# Mutating a minibinder against translation initiation factor 1A

Target, translation initiation factor 1A: MGKKLVKNEGDILGRMLMPNRNDILGIVDKNFGYTRMSVHCQDGFKRLCRIRGKMKKRNWVREGDVVLISPWDFEYEAKGDIIFRYTQNQAYWLRDKGYLKIG

Starting binder: DRELEEFFDRIMRRINRDAARAIAAGDFSEEAIDEMDEKLYRSLDEFLEFYRRNKHRSPAFLREFARKFHAVEERGAEILAELLRRARQ

In silico complex, binder last:
């Protein structure tokens, strides 16, 4: 078995959700408390976003965090759901690879 | 629109009833407040589902929908603020 063990960047950074065509990267601007926060999104809009159930416990999103936003189809430019929070290493990778262009 | 008004009234009565029950129970733990927050989000999800079935409707309908949606959001925020205030006492 001559297979080299190849360490890919995803394994080093852990598992992270990659943006799809409908999702938007953003940086948390202000935490209003209790699962609501404003997010400066990469498409230029500032959205009031909510955290869906699995993320809201002791993994609270903080101001300055890089997040993935799924915009609502109602009030698209103003509202969204936070569907993933990136670690600092993951955010660094996203910036380095050209996915994250703000902040 | 009669359907939108009846839907809005049903949601508002439900969240107000749930809030009153939570306050009467006197349990302001993190778990109890999280449960109320989840109920409020479910109510907004029902509004979003209603929107999806009706988003082709007239601009006047959609403006009224938006007013009622924001009223539910505002009431939800008031309820959570009250529960958090009581938790600090």
């Amino acid at each position: 078995m001559g297979k080299k063990l190849v360490k890919n960047e995803g394994d080093i950074l852990g598992r992270m959700l990659m943006p799809n065509r409908n999702d938007i990267l953003g940086i948390v601007d202000k935490n209003f408390g209790y699962t609501r926060m404003s997010v400066h999104c990469q498409d230029g809009f500032k959205r009031l976003c909510r955290i869906r159930g699995k993320m809201k416990k002791r993994n609270w999103v903080r101001e300055g965090d890089v997040v993935l936003i799924s915009p609502w189809d109602f009030e698209y430019e103003a509202k969204g759901d936070i569907i993933f929070r990136y670690t600092q290493n993951q955010a660094y990778w996203l910036r380095d690879k050209g996915y994250l262009k703000i902040g | 629109d009669r359907e939108l008004e009846e839907f809005f009234d049903r949601i508002m009565r439900r969240i107000n009833r749930d809030a009153a029950r939570a306050i009467a129970a006197g349990d302001f733990s993190e778990e109890a407040i999280d449960e109320m927050d989840e109920k409020l989000y479910r109510s907004l999800d029902e509004f979003l589902e209603f929107y999806r079935r009706n988003k082709h409707r007239s601009p006047a309908f959609l403006r009224e929908f938006a007013r009622k949606f924001h009223a539910v959001e505002e009431r939800g925020a008031e309820i959570l603020a009250e529960l958090l205030r009581r938790a600090r006492q």

All structures and outcomes here are computed predictions, not measurements.

## 1. I33G/Y51I

Problem: Would I33G/Y51I give a better binder than the start?

Solution: No, a worse one is predicted. On binder helix 2, Gly33 loses Ile33's contact with target Tyr34. Tyr51 rests against target Asp73 and Phe74, whereas Ile51 only grazes Phe74. Either loss could matter.

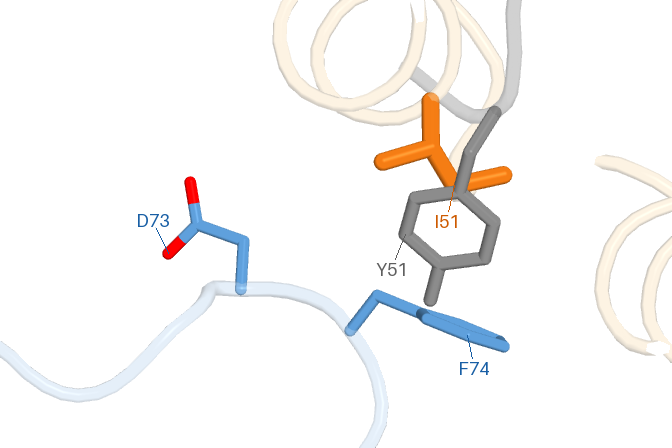
Y51I beside target Asp73 and Phe74, with the old side chain gray, the new one orange and target residues blue. Here and below, any dashes link polar atoms that lie close in one sampled model; the text follows the consensus of the predictions, so the two can differ.

## 2. D37N/Y51W

Problem: What's the likely effect of D37N/Y51W?

Solution: Likely a gain in binding, making this candidate the running best. On binder helix 2, Asn37 keeps the hydrogen bond to target Thr35 but gives up Tyr34 and the Lys56 salt bridge. Binder Trp51 still meets target Asp73 and Phe74. Its larger ring may cover them better, though neither mutation is tested alone.

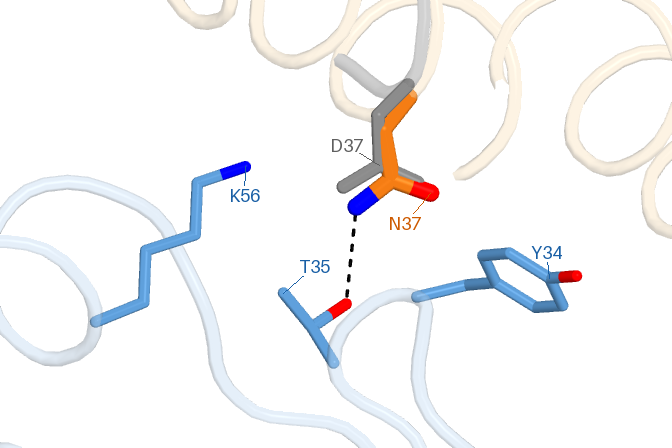
D37N with target Tyr34, Thr35 and Lys56.

## 3. L44F/D45S

Problem: Quick check on L44F/D45S: gain, loss, or wash?

Solution: A large predicted loss. On binder helix 2, Phe44 presses closer to target Arg50, but Ser45 loses Asp45's salt bridges to target Arg50 and Arg52, and the binder shifts. Extra packing apparently cannot replace the charge pairing.

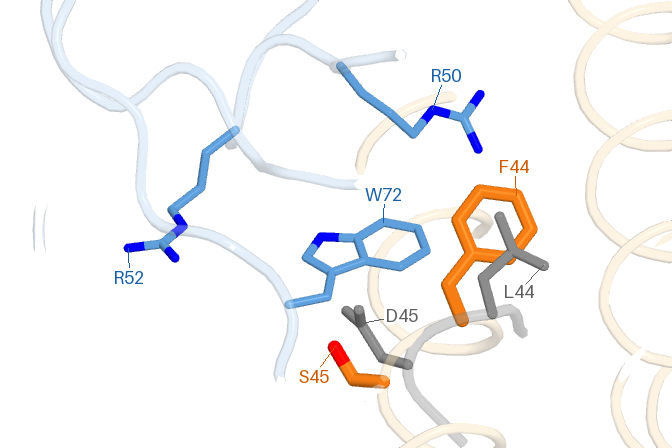
L44F/D45S with target Arg50, Arg52 and Trp72.

## 4. Y41W/L48Y

Problem: Does Y41W/L48Y bind worse than the running best?

Solution: Yes, far worse in the prediction. On binder helix 2, Tyr41 hydrogen-bonds with target Tyr34, Thr35 and Arg50; Trp41 keeps a hydrogen bond only to Thr35, perhaps being too bulky. Binder Tyr48 adds one to target Asp73's backbone without rescuing the pair.

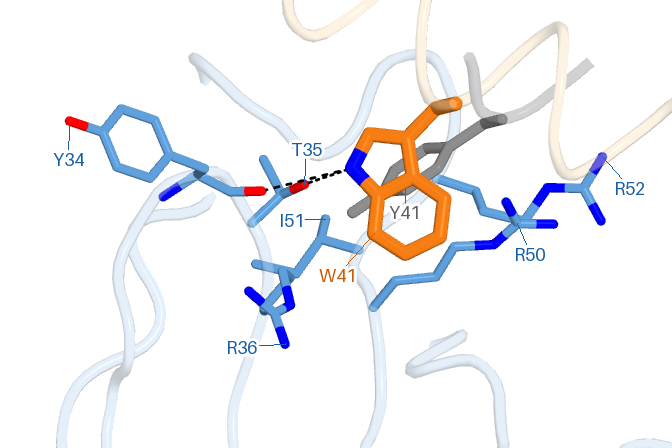
Y41W with target Tyr34, Thr35, Arg50 and Arg52.

## 5. F69Y/L84V

Problem: Does F69Y/L84V strengthen the binder's hold?

Solution: No, predicted binding weakens. Both helix 3 positions keep their target partners: Trp72 and Phe74 for position 69, Tyr34 for 84. Elsewhere, binder Tyr41 loses its hydrogen bond to target Arg50, but the local contacts offer no clear explanation.

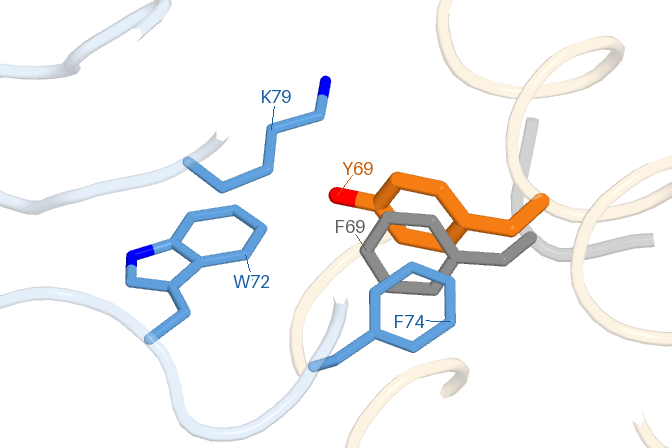
F69Y with target Trp72, Phe74 and Lys79.

## 6. R52A/L80M

Problem: Does R52A/L80M leave binding better or worse?

Solution: Better, as modelled, so both mutations carry forward. On binder helix 2, Ala52 gives up a salt bridge to target Asp73, and the binder's loop residue Lys55 forms one instead. On helix 3, Met80 touches target Tyr34 as leucine does, while binder Asp34 regains a hydrogen bond to it. The benefit may be indirect.

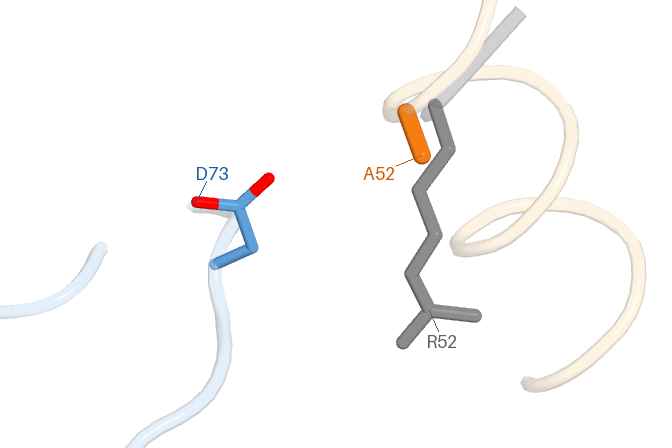
Binder mutation R52A beside target Asp73.

## 7. E38W/L84F

Problem: Would ordering E38W/L84F give me a better binder?

Solution: No, expect a worse one. On binder helix 2, Glu38 forms salt bridges with target Arg52 and Lys56 and hydrogen-bonds to Gly53's backbone. Trp38 merely leans on Gly53, and the binder moves. Binder Phe84 still meets target Tyr34, so the lost charge is the likelier cause.

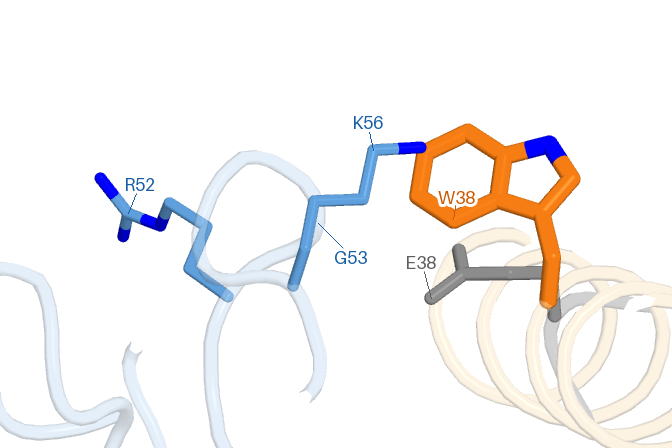
E38W with target Arg52, Gly53 and Lys56.

## 8. Y41Q/D45Q

Problem: What is Y41Q/D45Q likely to do?

Solution: Likely weaken binding. Binder Gln41 only brushes target Arg50, losing tyrosine's network, and binder Gln45 trades salt bridges for a hydrogen bond to that arginine. Polarity alone seems insufficient on this stretch of helix 2.

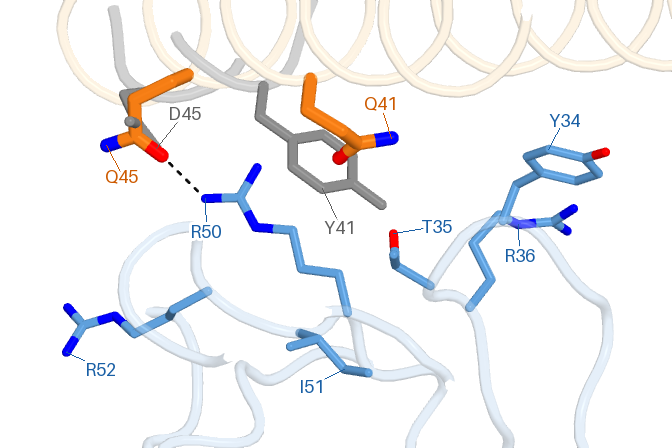
Y41Q/D45Q with target Thr35, Arg50 and Arg52.

## 9. S43A/H70R

Problem: Is S43A/H70R a gain, a loss, or a wash?

Solution: A predicted wash, so the running best stays. Position 43, on helix 2, makes no lasting target contact either way. On helix 3, Arg70 replaces histidine's hydrogen bond and packing against target Glu75 with a salt bridge, apparently an even trade.

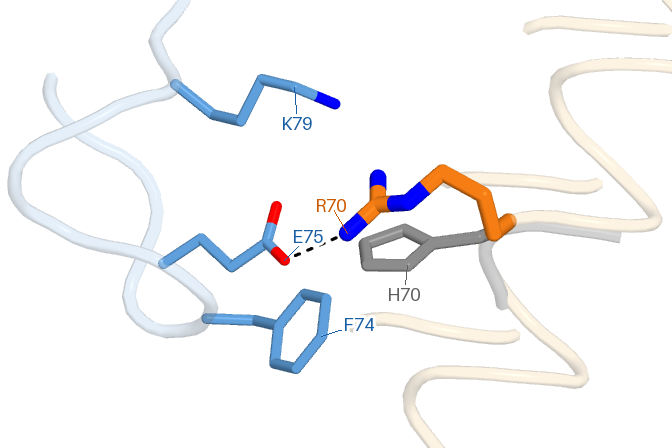
H70R with target Phe74, Glu75 and Lys79.

## 10. W51L/H70R

Problem: Is W51L/H70R worse at binding than the running best?

Solution: Yes, it is predicted to be much worse. Binder Leu51 reaches target Phe74 but not Asp73, which also loses its salt bridge to binder Lys55. Since H70R looks neutral in candidate 9, removing the tryptophan probably does the damage.

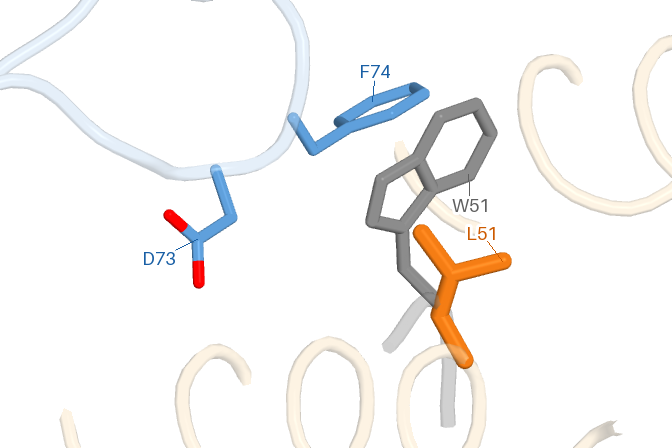
W51L with target Asp73 and Phe74.

## 11. D45N/A52E

Problem: Does D45N/A52E tighten the binder's grip?

Solution: No, computed binding falls sharply. Binder Asn45 has aspartate's shape without its charge, leaving just a hydrogen bond to target Arg50. Binder Glu52 puts a negative charge beside target Asp73. Lost attraction and added repulsion may both contribute.

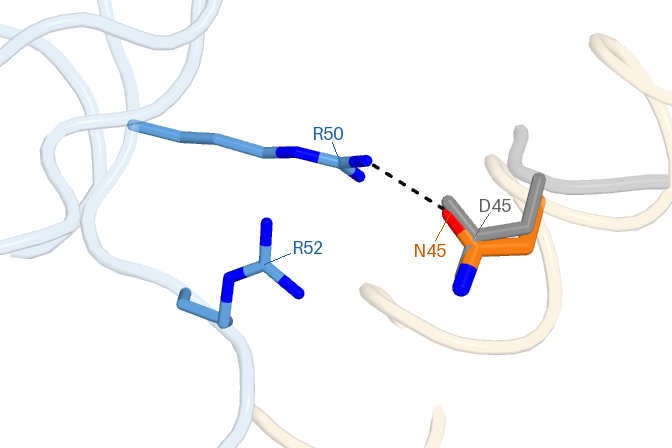
D45N with target Arg50 and Arg52.

## 12. E38L/F65L

Problem: Is binding better or worse with E38L/F65L?

Solution: Worse, by prediction. Binder Leu38 touches target Lys54 but cannot make glutamate's salt bridges. On helix 3, Leu65 loses Phe65's contact with target Phe74. Either could explain the drop.

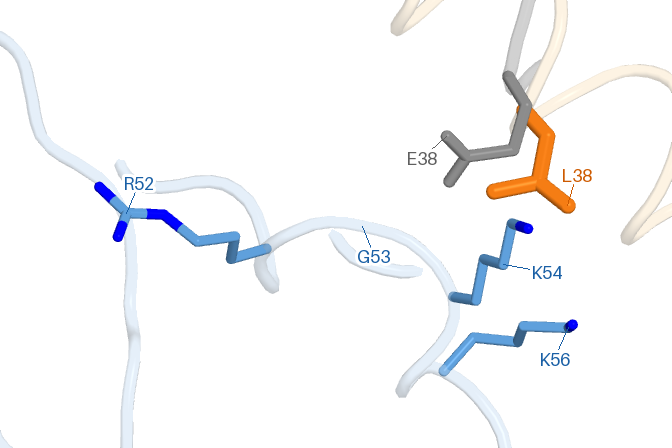
E38L with target Arg52, Gly53, Lys54 and Lys56.

## 13. Y41M/F69Y

Problem: Would Y41M/F69Y be a better binder to order?

Solution: No, it is expected to bind worse. Binder Met41 lies against target Arg50 without tyrosine's hydrogen bonds. Binder Tyr69 keeps target Trp72 and Phe74, but it also appears in the weaker candidate 5, so it may share the blame.

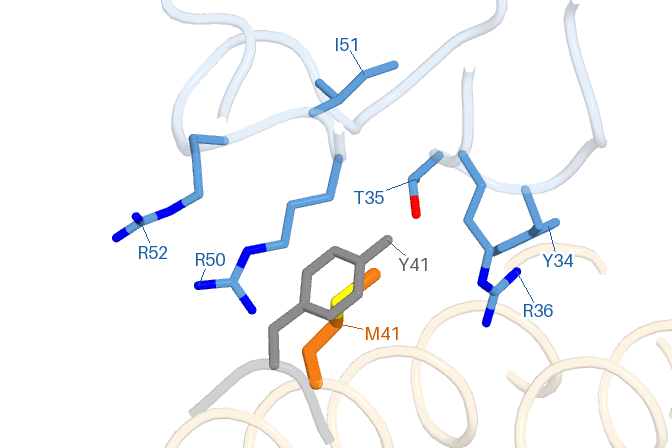
Y41M with target Thr35, Arg50 and Arg52.

## 14. E38D/Y41M

Problem: What's the likely effect of E38D/Y41M?

Solution: Likely a loss in binding. Binder Asp38 keeps the charge but loses the salt bridges to target Arg52 and Lys56, suggesting that reach matters. Binder Met41 again misses target Thr35.

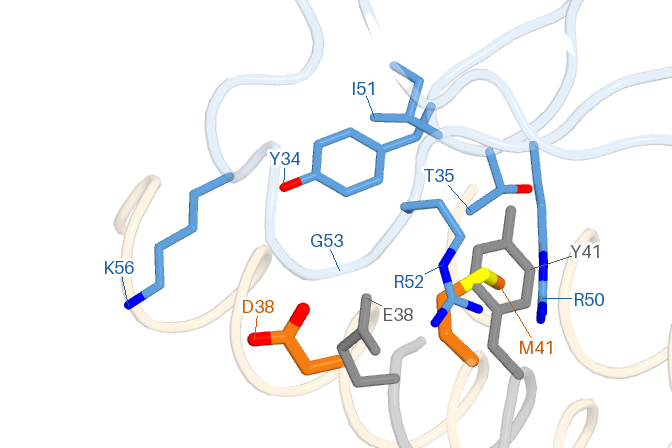
E38D/Y41M with target Thr35, Arg50, Arg52, Gly53 and Lys56.

## 15. D45L/F65M

Problem: Quick check on D45L/F65M: gain, loss, or wash?

Solution: A heavy predicted loss. The binder cannot be placed reliably, so its new contacts are unknown. Leucine cannot form binder Asp45's salt bridges to the target arginines, a plausible cause, though removing binder Phe65's ring may also hurt.

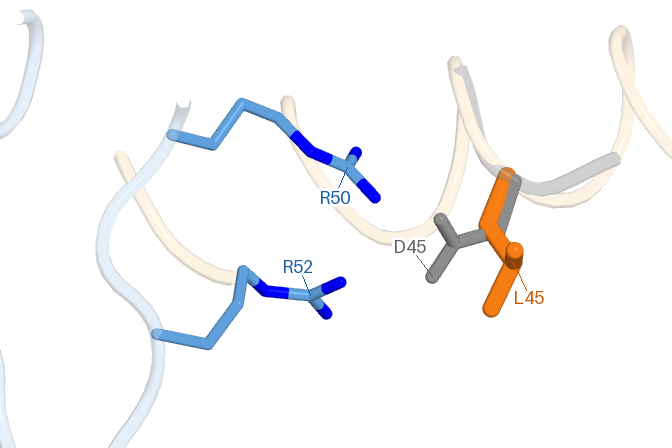
D45L laid onto the earlier design's pose, with target Arg50 and Arg52.

## 16. R42D/F47A

Problem: Does R42D/F47A bind worse than the running best?

Solution: No, it is predicted to bind better and becomes the running best. On binder helix 2, Asp42 forms a salt bridge with target Arg52, replacing a positive side chain that only skims it. Position 47 has no lasting target contact before or after. The charge reversal is the likelier cause, though it is not tested alone.

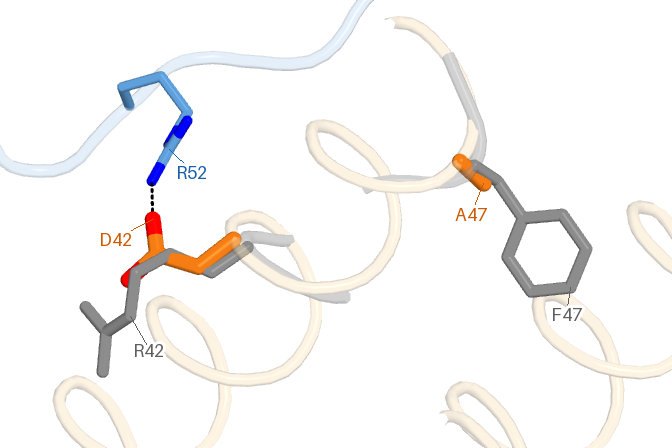
R42D/F47A with target Arg52.

## 17. W51I/F69I

Problem: Does W51I/F69I strengthen binding?

Solution: No, modelled binding is far weaker. Binder Ile51 loses target Asp73, while binder Ile69 and Leu48 both lose target Phe74. Isoleucines probably cover this loop less well than broad rings.

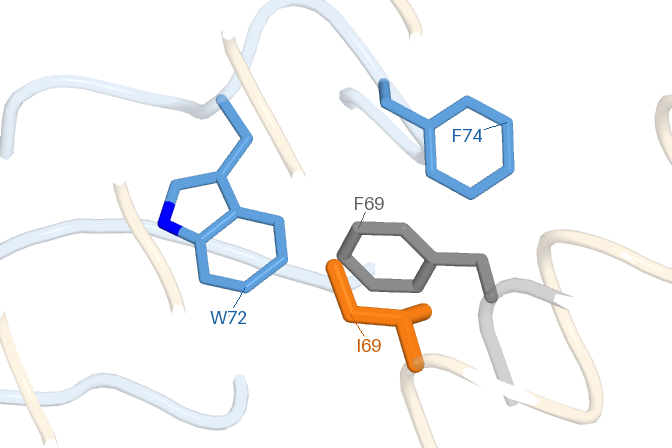
F69I with target Trp72 and Phe74.

## What this target wants

The overall best is candidate 16, carrying D37N/R42D/F47A/Y51W/R52A/L80M. It is predicted to bind far better than the start, with a confidently modelled interface.

Final binder: DRELEEFFDRIMRRINRDAARAIAAGDFSEEAIDEMNEKLYDSLDEALEFWARNKHRSPAFLREFARKFHAVEERGAEIMAELLRRARQ

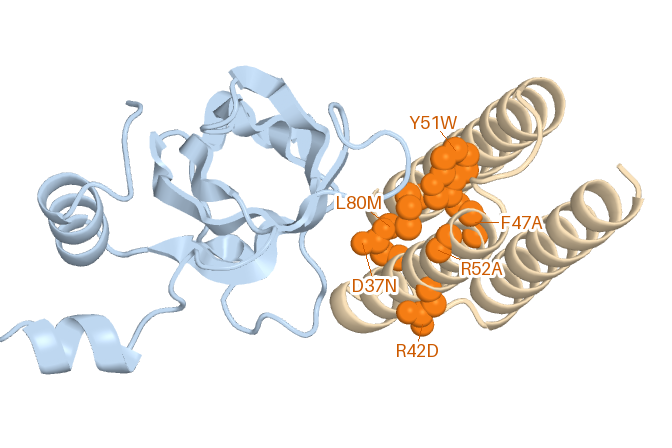
The final complex, with the target pale blue, the binder pale orange and side chains that differ from the start as orange spheres.

Facing target Arg50 and Arg52, the predictions favor acids on binder helix 2: Glu38 with its longer reach, Asp42 and especially Asp45. Among them, binder Tyr41 supplies a ring for those arginines and hydrogen bonds around target Thr35, which binder Asn37 also engages.

Against the target loop from Trp72 to Phe74, they favor broad hydrophobic cover from binder Leu48, Trp51, Phe65 and Phe69, with Lys55 pairing with target Asp73. Binder position 70 appears to accept histidine or arginine opposite target Glu75, and binder Leu84 covers target Tyr34.

Because the mutations come in pairs, these individual preferences are inferences. Still, the predictions argue against neutralizing binder positions 38 or 45, shortening Glu38, replacing Tyr41, swapping the rings at 51, 65 or 69 for aliphatic side chains, or placing an acid beside target Asp73.